# Nanobody substitutions against SixA

The target is the putative phosphohistidine phosphatase SixA from Desulfovibrionaceae, possibly a single domain of it.

Target sequence: MLIHLMQHGACLPKEVNPNQPLSPVGREQVEKSARAAAILGLRFQLVAASSKVRSIQTAEIMAGQTGYPVERIVVTDAVKAMAPTAETINFIREYEGLDSILITGHLPSLALLASAILSPGRHVEVRVENGGLMQLGLEPGKSAGTLNWALTPTQLTVLAGS

Starting nanobody, numbered sequentially like the target: EVQLVESGGGLVQAGGSLRLSCAASGFTIGNYALTWYRQAPGKEREWVAAIDGEGDTEYADSVKGRFTISRDNSKNTVYLQMNSLKPEDTAVYYCNVEFLPSLDYPENYWGQGTQVTVSS

Backbone model:
């Protein structure tokens, strides 16, 4: 199964809007990242987001550009910032019959999840940025996965202009 | 090597303020949750406040409204601003980061602690 990890786009400070929706800059970056995903030919059989507005908005933009029905986005606490990694893995394994999934998530949970999949038993620092995208592979019954690629927001912007 | 170094503790009168610092090295704090704990003499270690990898904060009820956790990614440092201090805030304060290399055996890193003493 291909697992795509994306940190939500940059958001407004709590002082400006307590719901912290995507900022104009954050929305623009996610639109470029989604354009790049479409150019790469990415398709998802599941798009999951946390209940945070910024996570859902990021999922909606990704879904719209990759042909995923927005009404089918799954909202779950299993991908929130402080989600225990075991709960996130359990959520993913409920869908392991699917070929390709997207999670629009948060930190630290995305970095910890990537580390747990790539390097079980030894922590590795995984850099995750707002609007970046990472593709992991994890097969049914395997304890460790693979890193297929990781693209920064800057690299996705370059791809979106091609 | 992962290290956490607390500083800023001391003796203060009730109603006073202190700012604790937790300087991190060996990892980039911006991706991780950092947590303040405290331990008073004869008590179990108590969770106080946390900041997640995105800047969202949580507080124990006993400190809510008086303490503020924050971070400065450029200095790789987390802060605990403690206002309106009470004698019951007297404790050694610890900074913690948890990595999860195994679901059964989390990897925890702790600082040495910094003493806060609040006199009446």
């Amino acid at each position: 199964m291909l697992i795509h990890l994306m940190q939500h786009g940059a958001c407004l400070p709590k002082e400006v809007n307590p719901n912290q929706p995507l900022s104009p800059v954050g929305r623009e970056q996610v639109e470029k990242s989604a354009r790049a995903a479409a150019i790469l030919g990415l398709r998802f059989q599941l798009v999951a987001a946390s209940s945070k507005v910024r996570s859902i908005q990021t999922a909606e933009i990704m879904a719209g550009q990759t042909g995923y029905p927005v009404e089918r986005i799954v909202v779950t606490d299993a991908v929130k910032a402080m989600a225990p990694t075991a709960e996130t893995i359990n959520f993913i394994r409920e869908y392991e019959g699917l070929d390709s999934i997207l999670i629009t998530g948060h930190l630290p949970s995305l970095a910890l999840l990537a580390s747990a999949i790539l390097s079980p038993g030894r922590h590795v620092e995984v850099r995750v940025e707002n609007g970046g995208l990472m593709q992991l592979g994890l097969e049914p019954g395997k304890s460790a996965g693979t890193l297929n690629w990781a693209l920064t927001p800057t690299q996705l912007t370059v791809l979106a202009g091609s | 090597e992962v290290q956490l170094v607390e500083s800023g503790g001391g003796l203060v009168q009730a109603g006073g303020s202190l700012r604790l610092s937790c300087a991190a090295s060996g990892f980039t704090i911006g991706n991780y949750a950092l947590t303040w704990y405290r331990q008073a003499p004869g008590k179990e270690r108590e969770w106080v406040a946390a900041i997640d990898g995105e800047g969202d904060t949580e507080y124990a009820d006993s400190v809510k409204g008086r303490f503020t956790i924050s971070r400065d990614n450029s200095k790789n440092t987390v802060y605990l601003q403690m206002n309106s201090l009470k004698p019951e805030d007297t404790a050694v304060y610890y900074c913690n980061v948890e990595f999860l290399p195994s679901l059964d055996y989390p990897e925890n890193y702790w600082g040495q602690g910094t003493q806060v003493t609040v006199s009446s």

All structures and binding outcomes described here come from computation, and none has been measured.

## 1. p.Leu100Thr

With p.Leu100Thr in CDR3, predicted binding is greatly improved over the starting design. Leucine only rests against the target's helical Thr85, whereas threonine keeps that contact and adds a hydrogen bond. A small hydroxyl-bearing side chain probably suits this polar partner better. Nearby, binder Leu103 trades target Thr85 and Ala86 for Ala116. This variant becomes the baseline, the design against which later changes are compared.

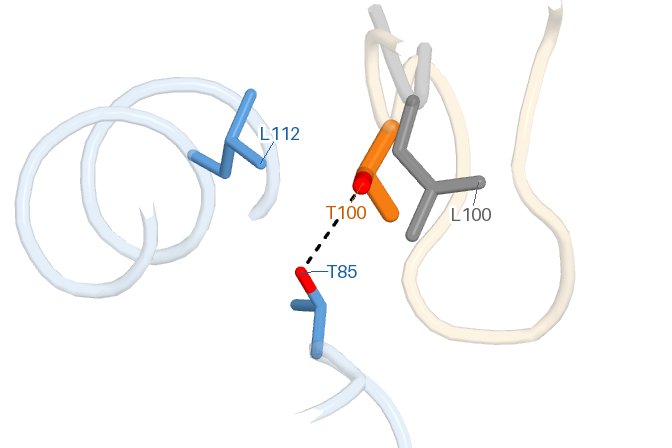
p.Leu100Thr beside target Thr85 and Leu112, with the old side chain in gray, the new one in orange and target residues in blue. Only one of the repeated predictions is pictured each time, with dashes for its possible hydrogen bonds; only those that persist from model to model count as bonds in the text.

## 2. p.Tyr32His

The CDR1 substitution p.Tyr32His is predicted to be deleterious. Tyrosine lies against target Leu112, His123 and Glu125 and hydrogen-bonds to His123. Histidine makes only a hydrogen bond to Glu125, and binder Thr28 loses both of its bonds to that glutamate. The smaller ring seems unable to span the same surface, and Tyr32 stays.

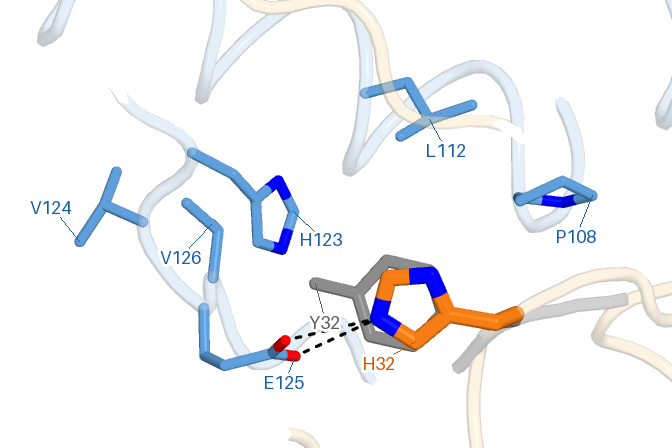
p.Tyr32His with target residues including Leu112, His123 and Glu125.

## 3. p.Ser102Asp

In CDR3, p.Ser102Asp ranks higher than the baseline. Serine grazes target Ala116 and Gly121, and aspartate grazes only Gly121, so direct contacts do not explain the gain. The neighbors do change: binder Pro101 gains contact with target His123, and binder Leu103 returns from Ala116 to Thr85 and Ala86. Aspartate may help by influencing how the loop sits. It joins Thr100 in the baseline.

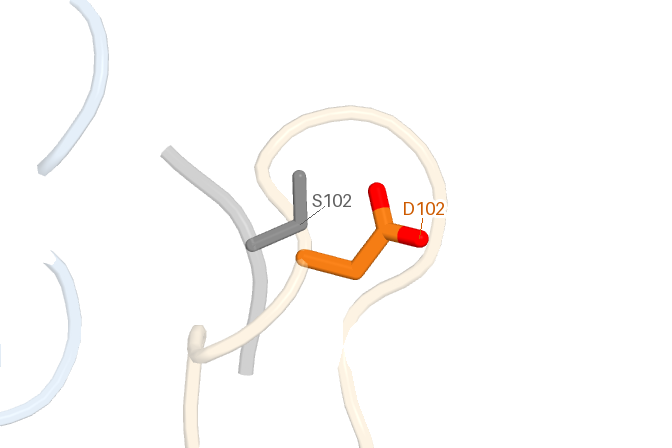
p.Ser102Asp, with no target residue close enough to be drawn.

## 4. p.Asp52Glu

The calculation disfavors p.Asp52Glu in CDR2. Both acids touch target Met82, but with glutamate the adjacent binder Gly53 loses its backbone-to-backbone hydrogen bond with target Leu107. The extra methylene may push the loop out of position while offering no new contact. Asp52 is retained.

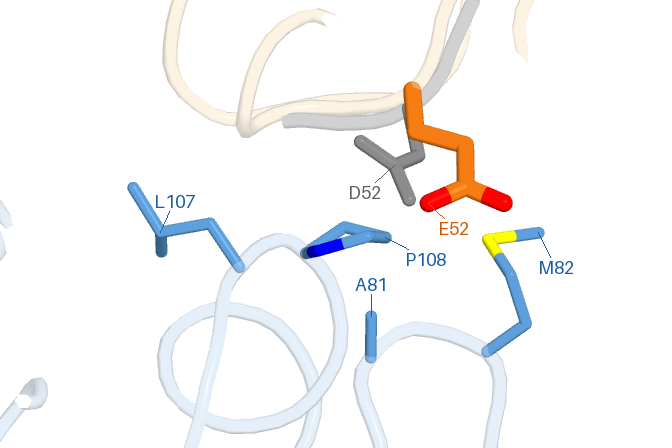
p.Asp52Glu near target Ala81, Met82, Leu107 and Pro108.

## 5. p.Thr100Leu

Restoring leucine in CDR3 through p.Thr100Leu is computed to be strongly unfavorable. The hydrogen bond to target Thr85 disappears, and leucine merely brushes Thr85 and Leu112. Binder Leu103 also loses target Ala86. This mirrors the first variant and shows that the predicted preference for threonine holds with Asp102 present, so Thr100 remains.

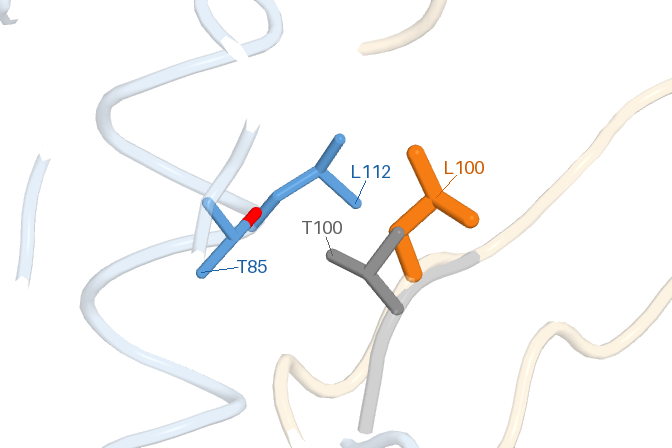
p.Thr100Leu next to target Thr85 and Leu112.

## 6. p.Asn31Ile and p.Glu107Gln

Together, p.Asn31Ile in CDR1 and p.Glu107Gln in CDR3 are predicted to be beneficial. Asparagine skims several target residues, among them Leu107 and the stretch from Glu125 to Val128, while isoleucine settles against Glu125. Binder Tyr32 also gains a hydrogen bond to Glu125. At binder position 107, glutamine removes a negative charge but stays at the fringe of target Gly121 and His123, as glutamate does.

Neither substitution is tested alone, so the gain cannot be assigned to either. Both enter the baseline.

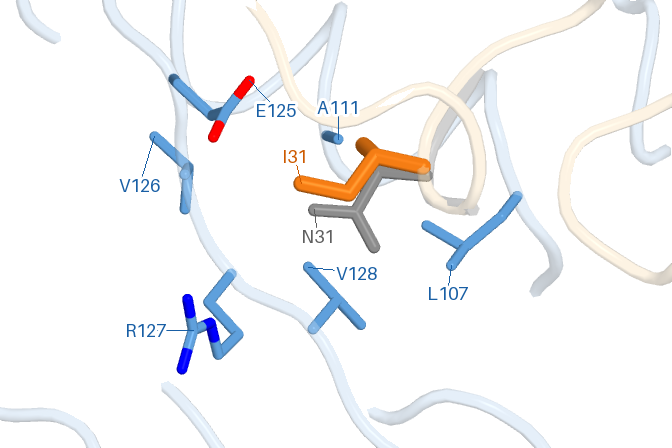
p.Asn31Ile with target residues including Leu107, Glu125, Val126 and Arg127.

## 7. p.Pro101Phe

Predicted binding is sharply reduced by p.Pro101Phe in CDR3. Proline sits along the target loop from Gly121 to His123 and makes a backbone hydrogen bond with Gly121. Phenylalanine instead meets target Ala83, Pro84 and Leu112, and binder Thr100 and Leu103 both lose their hold on target Thr85.

Binder Tyr105 now touches Gly121, and binder Gln107 bonds to the backbone of Gly121 and His123, but these gains evidently do not compensate. Proline's compact, rigid ring probably maintains a loop shape that serves several contacts at once. Pro101 is kept.

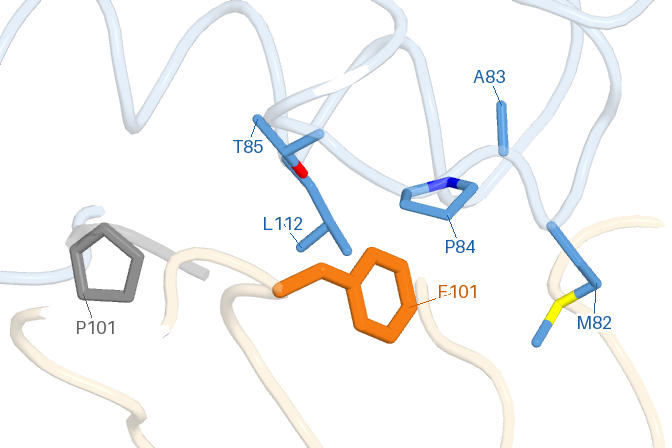
p.Pro101Phe near target Ala83, Pro84, Thr85 and Leu112, with the old binder laid onto the new pose.

## 8. p.Gln107Asn

The CDR3 variant p.Gln107Asn ranks lower. Glutamine's light touch on target Gly121 and His123 gives way to no consistent contact. Although binder Tyr105 gains Gly121, the Thr100 bond to target Thr85 and the Pro101 bond to target Gly121 are lost, as is the contact of binder Ala33 with target Pro108. Shortening this peripheral amide appears to unsettle more central residues. The baseline keeps Gln107.

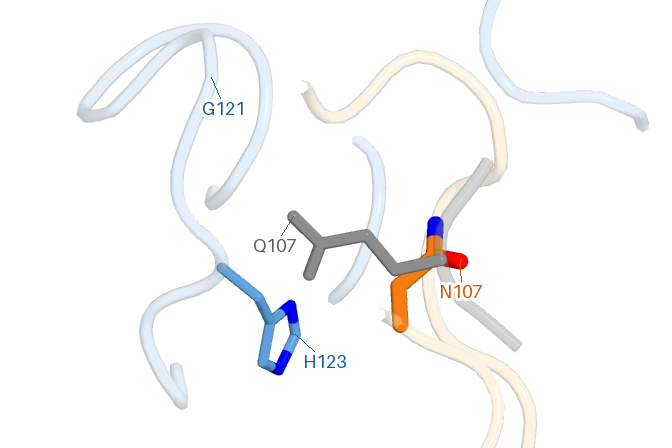
p.Gln107Asn beside target Gly121 and His123.

## 9. p.Thr28Arg

In CDR1, p.Thr28Arg is computed to be unfavorable. Threonine hydrogen-bonds to target Glu125 through both backbone and side chain. Arginine could in principle form a salt bridge there, yet it hardly reaches the glutamate.

Binder Ile31 and Tyr32 lose a contact and a hydrogen bond with Glu125, respectively, and binder Pro101 loses target His123. New contacts with target Leu107, Ala81 and Thr85 do not offset this. Short-range hydrogen-bond geometry seems to matter more here than opposite charge, and Thr28 stays.

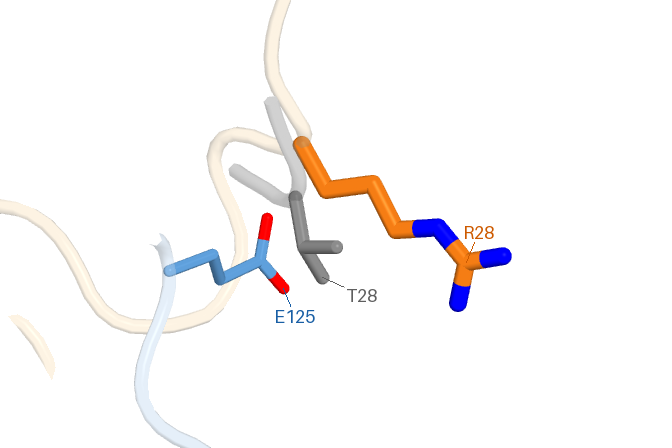
p.Thr28Arg next to target Glu125.

## 10. p.Phe99Met and p.Pro101Tyr

The CDR3 pair p.Phe99Met and p.Pro101Tyr is strongly disfavored by the calculation. Methionine preserves phenylalanine's contact with target His123. Tyrosine touches target Thr85, Ala116, Arg122 and His123 and bonds to the His123 backbone, but proline's bond to Gly121 is gone. Binder Thr100 loses its bond to Thr85, and binder Leu103 loses target Thr85 and Ile89.

The disruption around Thr85 resembles that with p.Pro101Phe, which suggests a problem with aromatic bulk at 101, though methionine's share is unknown. Neither is carried forward.

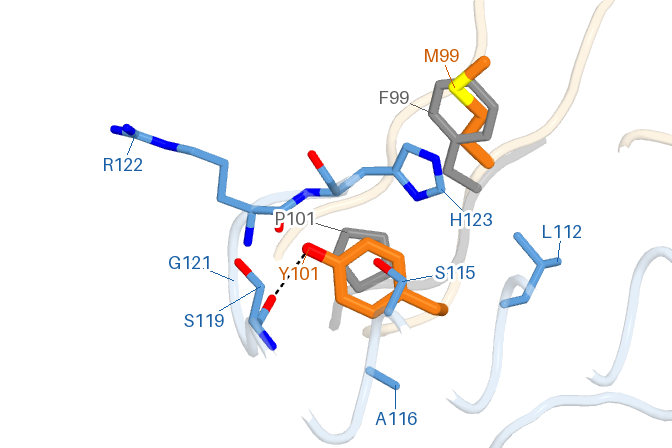
p.Pro101Tyr and p.Phe99Met with target residues including Ala116, Gly121, Arg122 and His123.

## 11. p.Phe99Gln

On its own, p.Phe99Gln in CDR3 ranks far lower. Phenylalanine lies against target His123, while the glutamine variant yields no reliable docking arrangement from which to read contacts. A flexible polar amide is probably a poor replacement for a flat, nonpolar face beside the histidine ring. Phe99 remains.

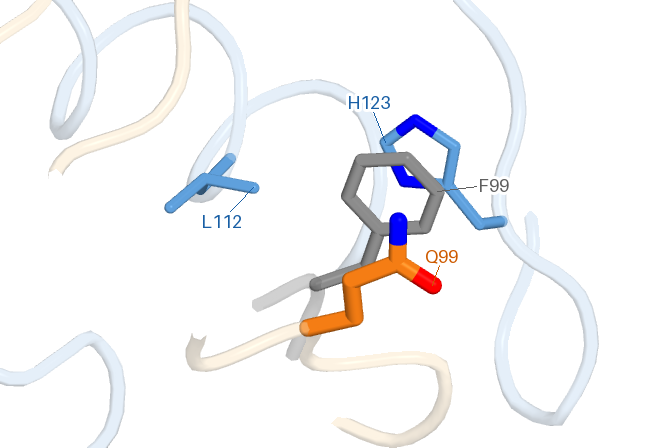
p.Phe99Gln near target Leu112 and His123.

## 12. p.Phe99Asp

At the same position, p.Phe99Asp is predicted to be highly deleterious. Again the complex cannot be modelled with confidence. Aspartate removes the ring that meets target His123 and introduces a charge that would be costly to bury. Since neutral glutamine also fares badly, loss of the nonpolar ring is the likelier shared cause. The baseline is unchanged.

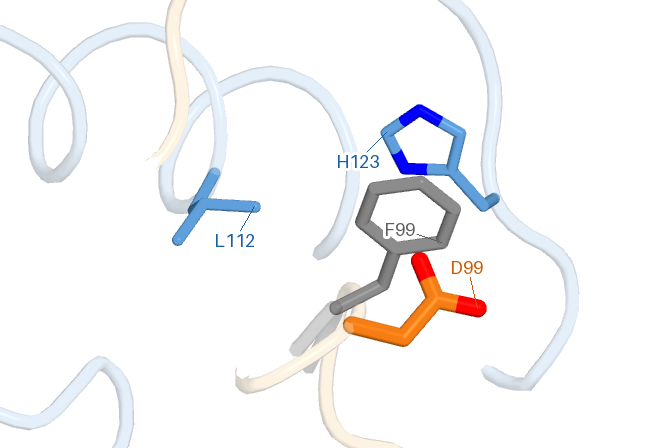
p.Phe99Asp near target Leu112 and His123.

## 13. p.Tyr32Thr and p.Asp56Ser

Combining p.Tyr32Thr in CDR1 with p.Asp56Ser in CDR2 greatly reduces predicted binding. In the baseline, Tyr32 covers target Leu112, His123 and Glu125 and hydrogen-bonds to the last two, while Asp56 forms a salt bridge with target Arg54. The variant removes both the ring and the charge, and its placement on the target is uncertain. The result with histidine makes the loss of tyrosine a plausible contributor, but the two effects cannot be separated. Both substitutions are dropped.

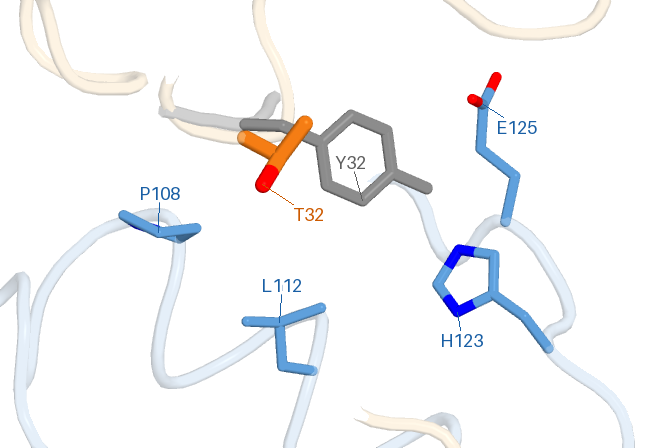
p.Tyr32Thr with target Pro108, Leu112, His123 and Glu125, the variant laid onto the earlier design's pose.

## 14. p.Glu98Leu

At the base of CDR3, p.Glu98Leu is computed to be very unfavorable. Glutamate only grazes target Leu112, and leucine makes no lasting contact with the target. So small a change in contacts does not explain the size of the loss. Glutamate may support the binder's own loop structure, and it is retained.

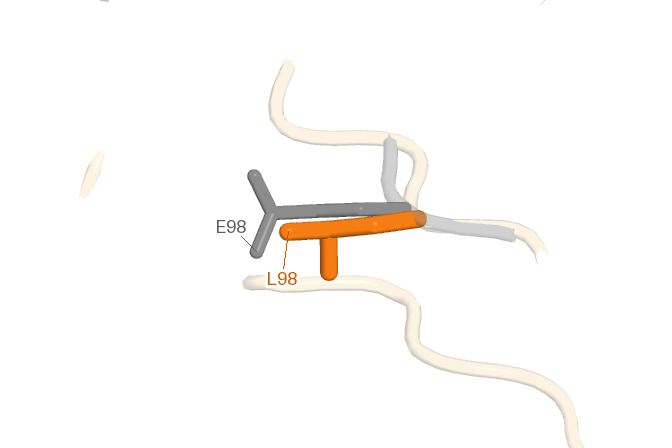
p.Glu98Leu, with no target residue close enough to be drawn.

## 15. p.Ile31Thr and p.Phe99Ser

The variant with p.Ile31Thr in CDR1 and p.Phe99Ser in CDR3 ranks far below the baseline. Small hydroxyl-bearing side chains replace the nonpolar groups that meet target Glu125 and His123, and no dependable binding mode emerges. Polar replacements at 99 rank far lower even alone, so serine could account for the result, leaving the effect of Thr31 unknown. Neither is adopted.

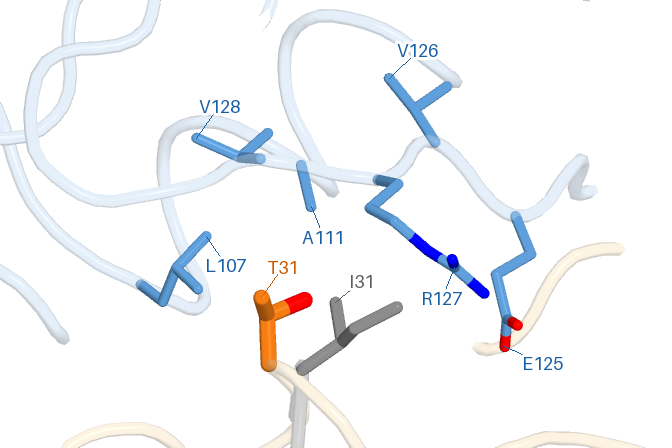
p.Ile31Thr with target residues including Leu107 and Glu125, the variant laid onto the earlier design's pose.

## 16. p.Leu103Asn

With p.Leu103Asn in CDR3, predicted binding is markedly reduced. Leucine nestles against Thr85, Ala86 and Ile89 on a target helix, whereas the asparagine variant cannot be placed reliably. This largely nonpolar patch probably needs a hydrocarbon side chain and offers an amide little in return for shedding water. Leu103 stays.

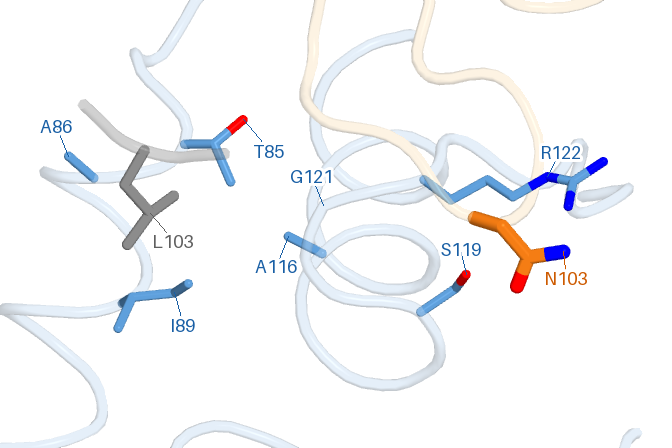
p.Leu103Asn with target residues including Thr85, Ala86 and Ile89, the variant laid onto the earlier design's pose.

## What the predictions favor against SixA

The best design is variant 6, which carries p.Asn31Ile, p.Leu100Thr, p.Ser102Asp and p.Glu107Gln. It ranks far higher than the starting nanobody, and its interface is predicted with confidence.

Final sequence: EVQLVESGGGLVQAGGSLRLSCAASGFTIGIYALTWYRQAPGKEREWVAAIDGEGDTEYADSVKGRFTISRDNSKNTVYLQMNSLKPEDTAVYYCNVEFTPDLDYPQNYWGQGTQVTVSS

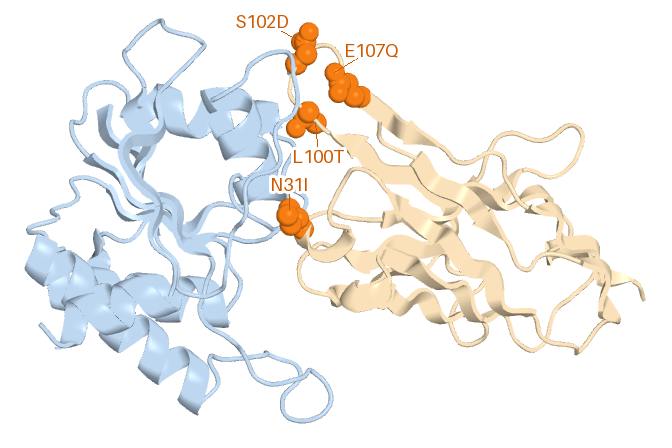
The final complex, with the target in pale blue, the binder in pale orange and side chains that differ from the start as orange spheres.

At the target helix bearing Thr85, the predictions favor a small hydrogen-bonding threonine at binder position 100 and a nonpolar leucine at 103. Along the target loop from Gly121 to Glu125, they favor binder Pro101 for its backbone bond and shape, the rings of Phe99 and Tyr32 against His123, and the short polar Thr28 at Glu125. Binder Asp102, Glu98 and the pairing of Ile31 with Gln107 are also preferred, although their own contacts explain little.

CDR2 supplies a polar anchor in the final model. Binder Glu54, which is never varied, hydrogen-bonds to target Gln7, His8, His106 and the Leu107 backbone, and it joins binder Asp56 in salt bridges to target Arg54. The short Asp52 beside target Met82 is compatible with binder Gly53 bonding to Leu107.

The predictions argue against polar residues at binder positions 99 and 103, aromatic bulk at 101, leucine at 98 or 100, smaller side chains at 32 or 107, and longer ones at 28 or 52. New contacts tend not to pay when they come at the cost of the hydrogen bonds to target Thr85, Gly121 or Glu125.